Researcher: The site on this Rhizobium NUDIX hydrolase domain-containing protein mixes greasy side chains with exposed backbone and scattered charges. How does a minibinder cover the grease while satisfying the polar groups?

The target is MATQSGLILFGLTAIVRTVDDQIIVTVRSLTAHQNPGALYLIGGYAEPCESDGPVDLFDEAKREVEEEIAVFDIDRSASYGVGLAYDPTFCHPELFLLMPSKSTATIIVAGAGNAPDRNEASQLLACPTGNFIDENGPFGSLPKTWSFIKARQFLQQHLF

The starting binder is MSEAEKFEKLFLKAQEELLDKIDEKVDEAGPDAKIKDLDVEVQMDEEKKKGVVKAKAIIENPKKGDEIEDAYEEKLEKLQ

The two are predicted to dock like this:
Amino acid sequence: MATQSGLILFGLTAIVRTVDDQIIVTVRSLTAHQNPGALYLIGGYAEPCESDGPVDLFDEAKREVEEEIAVFDIDRSASYGVGLAYDPTFCHPELFLLMPSKSTATIIVAGAGNAPDRNEASQLLACPTGNFIDENGPFGSLPKTWSFIKARQFLQQHLF
Amino acid sequence: MSEAEKFEKLFLKAQEELLDKIDEKVDEAGPDAKIKDLDVEVQMDEEKKKGVVKAKAIIENPKKGDEIEDAYEEKLEKLQ
């Protein structure tokens, strides 16, 4: 019973793109004991036990963005999935979504501290889209999660 | 292997197959295909010890300007 309540239906990675063409990136603190300076993105999970009936993965991803960084203005009609991949570490499918916000990067980064689920052991940065998708960009040597790498690859495919 | 472990293994396999089917349709739509909507659901029939993982995807093909709505199902068959 308890083991079935922990099953993951889908993983979610949100690529939040600001109105001023920045990608919101989460960065683990440089003083963290685990993976200092590691780059990742806002994400979450859809679980089978959490709802009756179908789960709208776009609504779930939007909720994660709201809860993690206090952004409530994602443009749903402009949002789309850029790819699907199977997470080899946690063994579930993952949907990667481009989620445009109507806010600027400055507003988002400044406001994220008000989010109820904000992880204080991480920082938000904003990065021009062109730098985000560039493998030789400003993050080149820092460790990156699988989902960060896949999101970069998928987004690059859709923009170029 | 316990009943719970067997069910989990079947669930994971069904998820992989479901993802593969959606990926096939995205690939068929082209390299610029956009997933505009994706709903997923697990339905269980406890009397028959069966389940199904369902997904409904809306995929936009920008080259044709068309949207393709597809539904996918993978069965979770419990041990007989």

Modeller: It lays its first helix and first strand across the site, the strand making backbone hydrogen bonds to target V55, L57 and G81. All structures and outcomes here are computed predictions, untested by experiment.

Researcher: In the binder's helix, Q15 hydrogen-bonds to the backbone of target I8 and L9, and L19 touches target L84, A85, Y86 and P93. On its strand, V40 meets target L9, F10 and L57. Could Q15→R/L19→V/V40→M tighten the hold?

Modeller: Yes, the predicted hold is tighter, making this the current lead. R15 bonds to the backbone of target I8 and C91 and lies along L9, H92 and P93. V19 and M40 both touch target F10. Arginine's reach may help, but the edits share the credit.

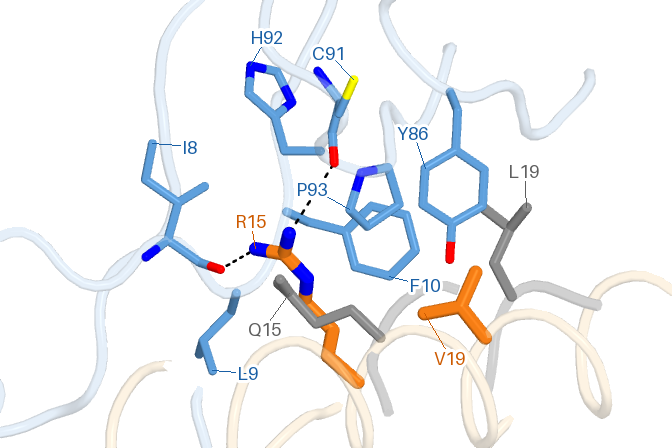
Q15→R/L19→V near target I8, F10, C91 and P93, with old side chains gray, new ones orange and the target blue. In every panel, a dashed line is a polar contact in that particular model; some don't hold up in repeat predictions, and the text doesn't count them.

Researcher: Binder F11 rests on target L7, I8 and L9, and binder L38 on target F10, L57 and L95. Does F11→Y/L38→F improve binding?

Modeller: No, predicted binding stays about the same, so the lead stands. Y11 trades some packing for a bond to target I8's backbone. F38 keeps leucine's partners, suggesting room for either hydrophobe.

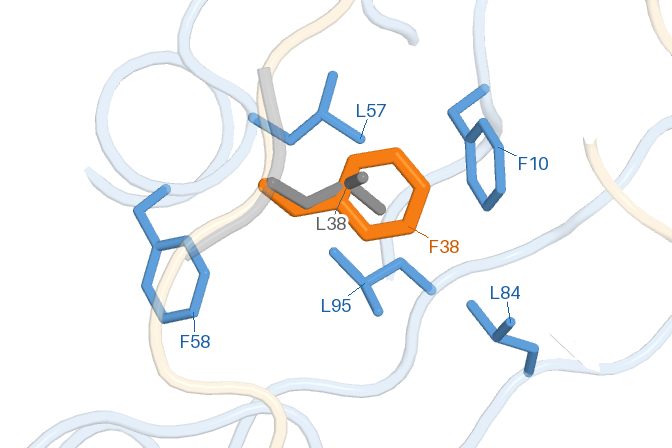
L38→F among target F10, L57 and L95.

Researcher: Binder E16 grazes target Y86, binder D39 sits near like-charged target D56, and binder E74 has no steady contact. Would E16→D/D39→S/E74→K hurt the grip?

Modeller: No, it should hold steady, and the lead is unchanged. D16 hydrogen-bonds to target Y86 and S39 removes the repulsion, but packing lost elsewhere may offset that.

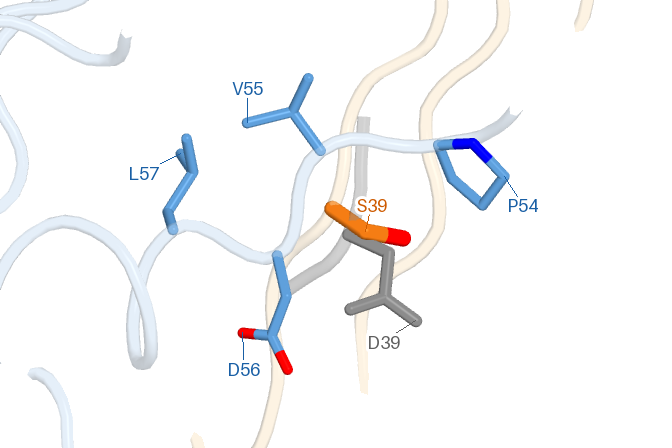
D39→S beside target P54, V55 and D56.

Researcher: Binder P31 skims target Q157 and H158, and binder V42 touches target P48. Would P31→S/V42→W give me a better binder?

Modeller: No, a worse one is predicted. W42 spreads over target I8, F10, P48 and their neighbours, but binder F11 loses packing and R15 loses its bond to target C91. The bulky ring may displace the helix.

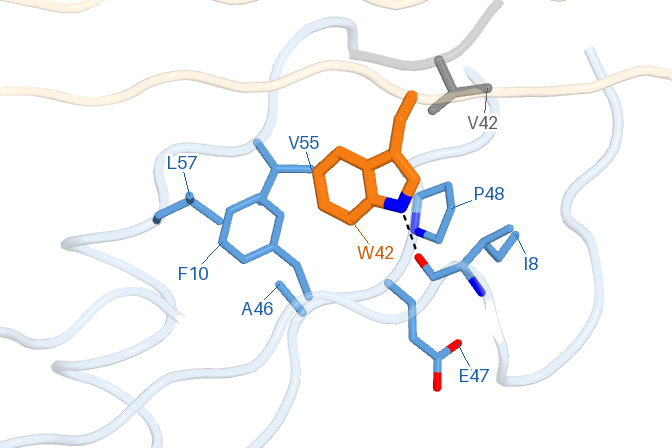
V42→W near target I8, F10 and P48.

Researcher: Binder A55, on the second strand, makes no steady contact. How is binding affected by E16→D/D39→S/A55→M?

Modeller: Hardly at all in the prediction, so the lead stays. D16 again bonds to target Y86, and M55 reaches target F10, without evident benefit.

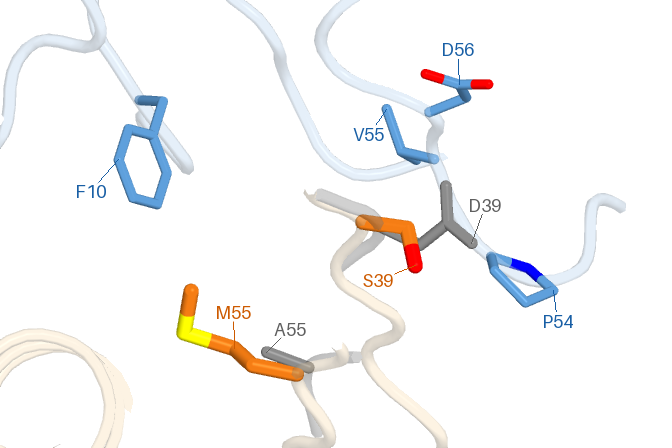
D39→S/A55→M near target F10 and D56.

Researcher: Binder D20 only brushes target Y86, while binder F11 and L38 sit on hydrophobic patches. Could F11→Y/D20→K/L38→K tighten the hold?

Modeller: No, the predicted hold is far looser, with no reliable bound arrangement. Tyrosine was tolerated earlier, so I suspect the cost of burying K38's charge among target F10, L57 and L95, though K20 may contribute.

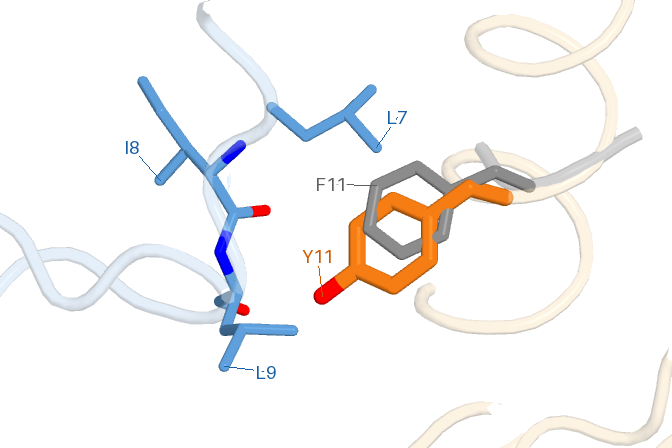
F11→Y laid onto the lead's pose, beside target L7, I8 and L9.

Researcher: Binder R15 bridges target I8 and C91, binder V26 grazes target L84, and binder V42 meets target P48. Does R15→T/V26→A/V42→A improve binding?

Modeller: No, it is predicted to bind worse. A26 loses contact, A42 touches target P48 and C49, and T15 retains only target P93. Threonine is probably too short for arginine's backbone bonds.

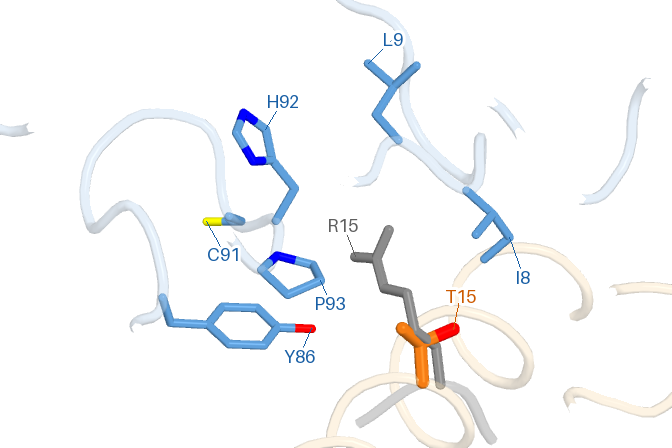
R15→T near target I8, C91 and P93.

Researcher: Binder P31 lies at the fringe, D39 is near target D56, and binder E46 has no steady partner. Would P31→N/D39→E/E46→I hurt the grip?

Modeller: No, modelled binding holds steady, leaving the lead in place. N31 touches target Q157 and E39 touches target P54, apparently minor additions.

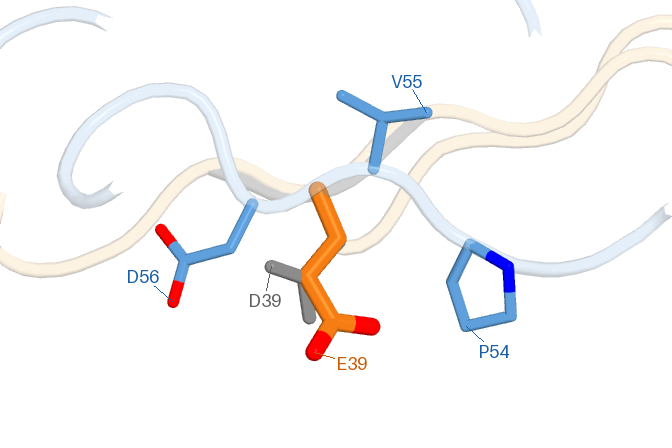
D39→E beside target P54 and D56.

Researcher: Binder K34 lies against target Y80, and binder M40 against target L9 and F10. With marginal P31 changed too, would P31→N/K34→Y/M40→L make a better binder?

Modeller: No, a far worse one is predicted. Y34 keeps target Y80 and L40 adds target L57, but the binder loses hydrogen bonds to target H158 and R76, plus packing against L95. The strand may sit differently, through either Y34 or L40, since N31 was tolerated before.

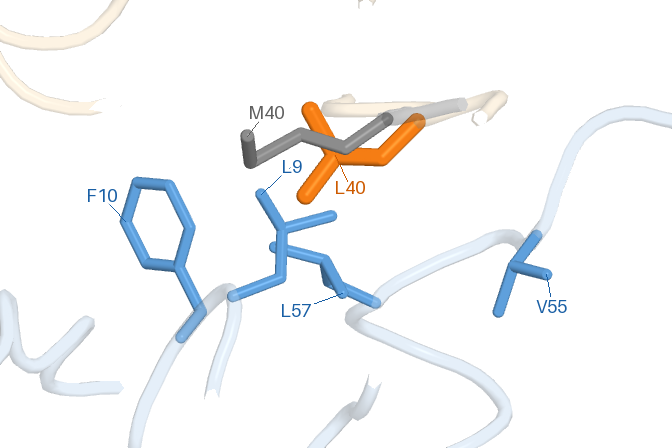
M40→L among target L9, F10 and L57.

Researcher: Binder D37 forms a salt bridge with target R76 but also neighbours target D56. Binder Q43 has no steady contact. What does D37→G/Q43→D do to binding?

Modeller: Little, by prediction, so we keep the lead. Glycine gives up an attraction and a repulsion together, which may cancel.

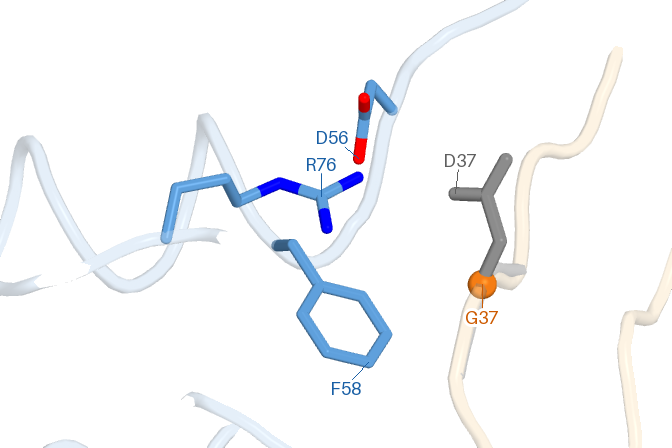
D37→G near target D56, F58 and R76.

Researcher: Binder V19 touches target F10, Y86 and P93, binder M40 covers target L9 and F10, and binder E46 is free. Could V19→L/M40→I/E46→L tighten the hold?

Modeller: No, the predicted hold loosens. L19 exchanges target F10 and Y86 for L84, while I40 adds target L57. Both may fit less comfortably around target F10.

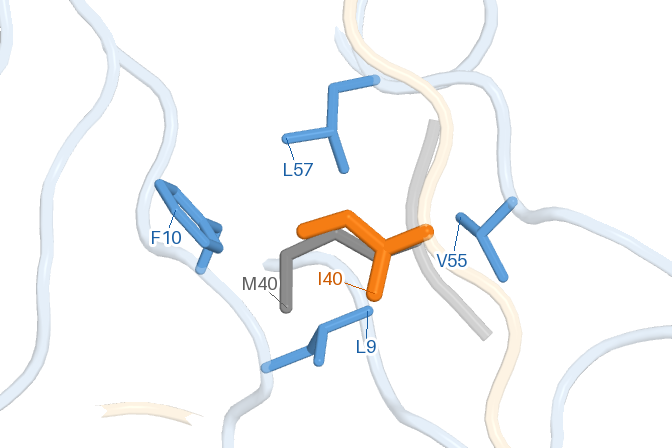
M40→I among target L9, F10 and L57.

Researcher: Binder I22 just reaches target L84. Does changing it alongside M40, as I22→V/M40→F, improve binding?

Modeller: No, computed binding gets worse. V22 touches target L84 and F40 adds target L57, but binder R15 loses its bond to target C91. Methionine's flexible, unbranched chain may suit this spot better than a ring.

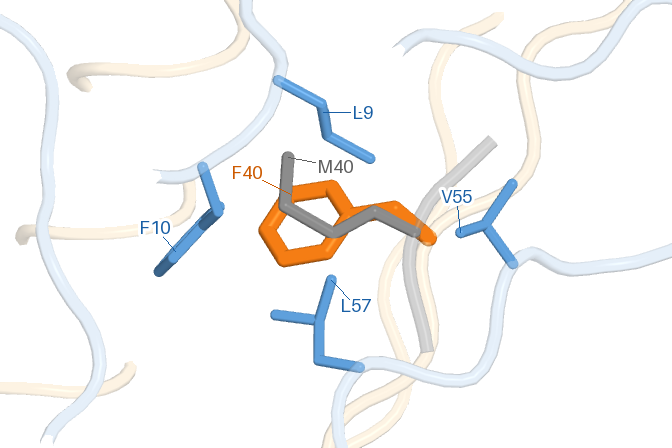
M40→F among target L9, F10 and L57.

Researcher: Binder P31 and D32 skim target Q157 and H158, and binder E41 lies on target G53 and P54. Would P31→V/D32→H/E41→K hurt the grip?

Modeller: No, it should stay similar, and the lead stands. V31 and H32 hydrogen-bond to target H158, perhaps gaining little because water competes there. K41 keeps target P54.

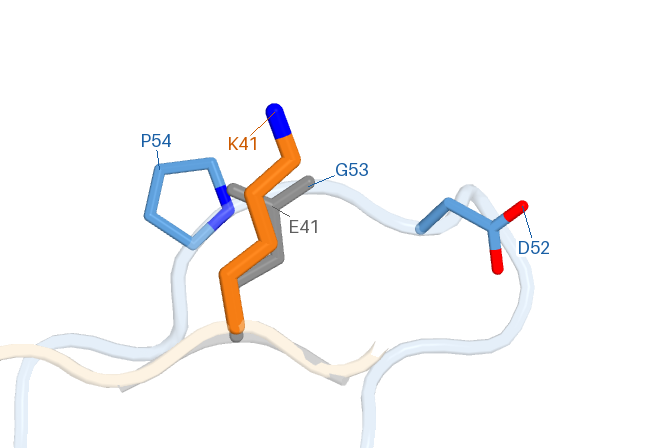
E41→K beside target D52, G53 and P54.

Researcher: Binder E8 hardly reaches target L7, and binder D66 has no steady contact. Would E8→M/D66→I give me a better binder?

Modeller: Yes, a better one is predicted, and it becomes the current lead. M8 settles against target L7, and binder D32's backbone bonds to target H158. Methionine plausibly suits leucine better than a carboxylate does, though I66 could help indirectly.

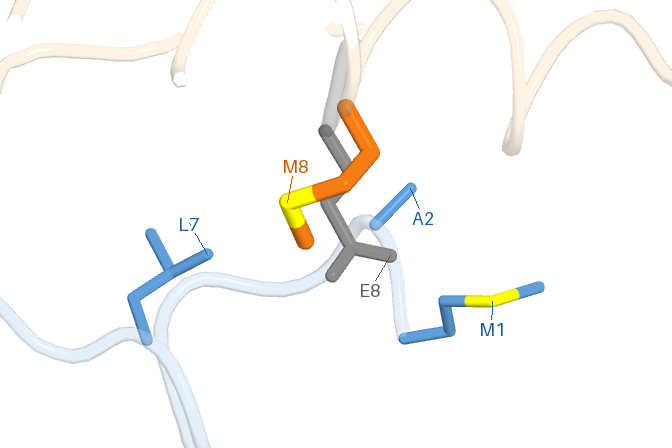
E8→M near target M1, A2 and L7.

Researcher: Besides that D32 bond, binder I35 pairs with target G81 and touches L84, while binder M40 covers target L9 and F10. How is binding affected by D32→E/I35→E/M40→Q?

Modeller: Very negatively in the prediction, which finds no dependable pose. Putting a charge and an amide into two hydrophobic contacts probably costs hydration without repaying it.

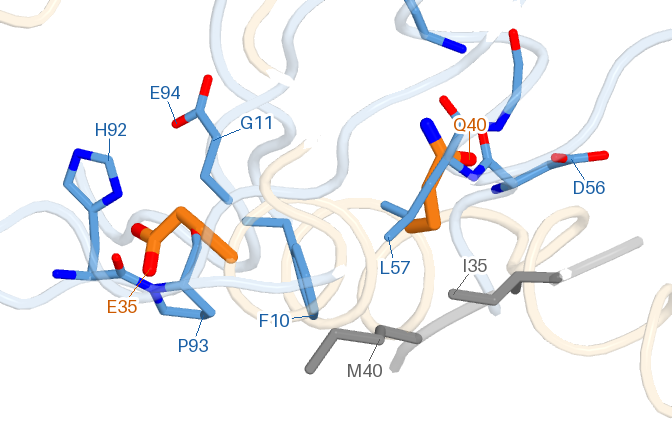
I35→E/M40→Q laid onto the lead's pose, near target F10, L57 and F58.

Researcher: Binder K36 bonds through its backbone to target R76 and through its side chain to target S77's backbone. Binder L38 occupies the target's F10, L57 and L95 patch. Could K36→H/L38→F tighten the hold?

Modeller: No, a looser hold is predicted. F38 keeps its partners, but H36 loses target S77. Since F38 was tolerated earlier, the shorter histidine is the likelier cause.

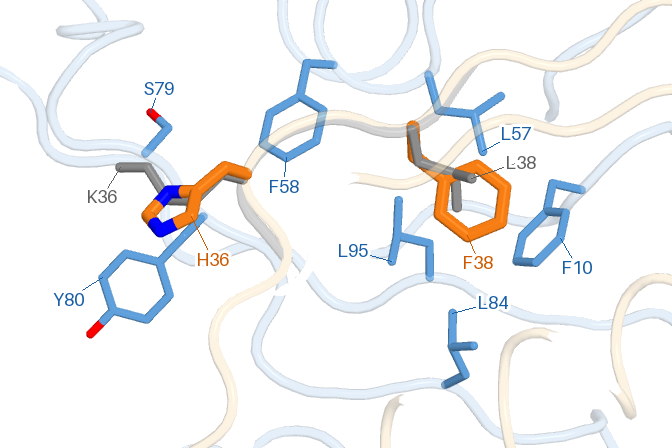
K36→H/L38→F near target F10, L57, Y80 and L95.

Researcher: Binder E5 has no steady contact, unlike K36 with its two bonds. Does E5→K/K36→I improve binding?

Modeller: No, predicted binding is worse. K5 makes no steady contact either, and I36 cannot donate a side-chain bond to target S77. That again points to lysine's reach and amino group.

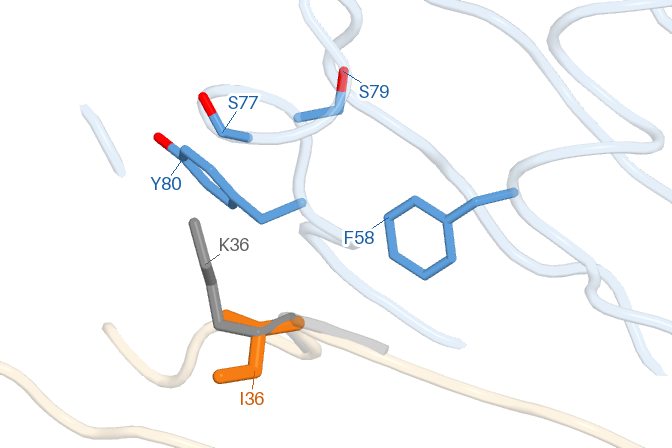
K36→I near target F58, S77 and Y80.

Researcher: Binder A33's backbone bonds to target H158, and binder K34 rests on target Y80. Would A33→H/K34→N hurt the grip?

Modeller: No, it is expected to hold steady, so the lead stays. H33 adds a bond to target V82's backbone and N34 one to target H158, but binder D32 loses its own, perhaps evening things out.

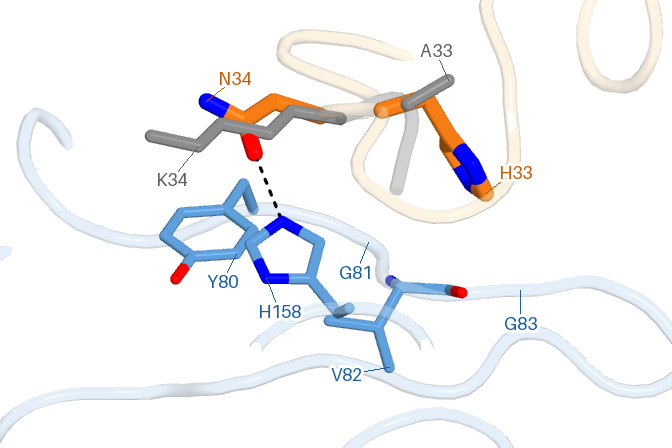
A33→H/K34→N near target Y80, V82 and H158.

Researcher: Which candidate is best overall, and what does this target want?

Modeller: The best carries E8→M/Q15→R/L19→V/V40→M/D66→I, and is predicted to bind far better than the start, with a confidently modelled interface.

Its sequence is MSEAEKFMKLFLKAREELVDKIDEKVDEAGPDAKIKDLDMEVQMDEEKKKGVVKAKAIIENPKKGIEIEDAYEEKLEKLQ

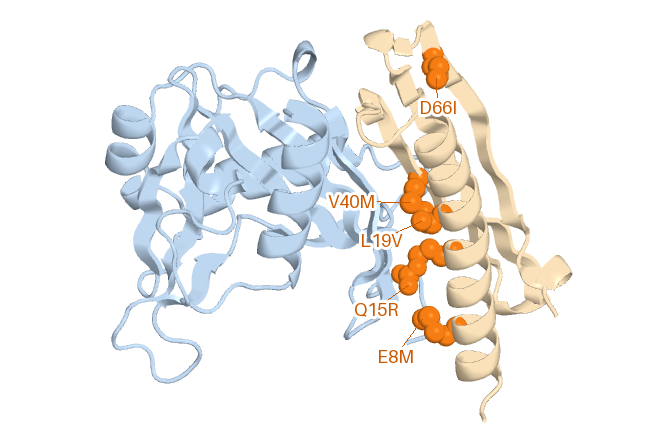
The final complex, with the target pale blue, the binder pale orange and changed side chains as orange spheres.

Modeller: The predictions favor a binder strand that pairs with the target's backbone through hydrophobic I35, L38 and M40. Position 38 appears to accept phenylalanine, while every candidate replacing M40 fares worse, though always alongside other edits. Binder K36 supplies a long donor for target S77.

On the binder's helix, they favor hydrophobes at 8 and 11 against target L7, a compact valine at 19, and arginine at 15 to reach the target's backbone.

They argue against charged or polar residues at binder positions 35, 38 and 40, shortening 15 or 36, and perhaps bulk at 42. Extra contacts around binder positions 31 to 33 and 39 bring little predicted gain.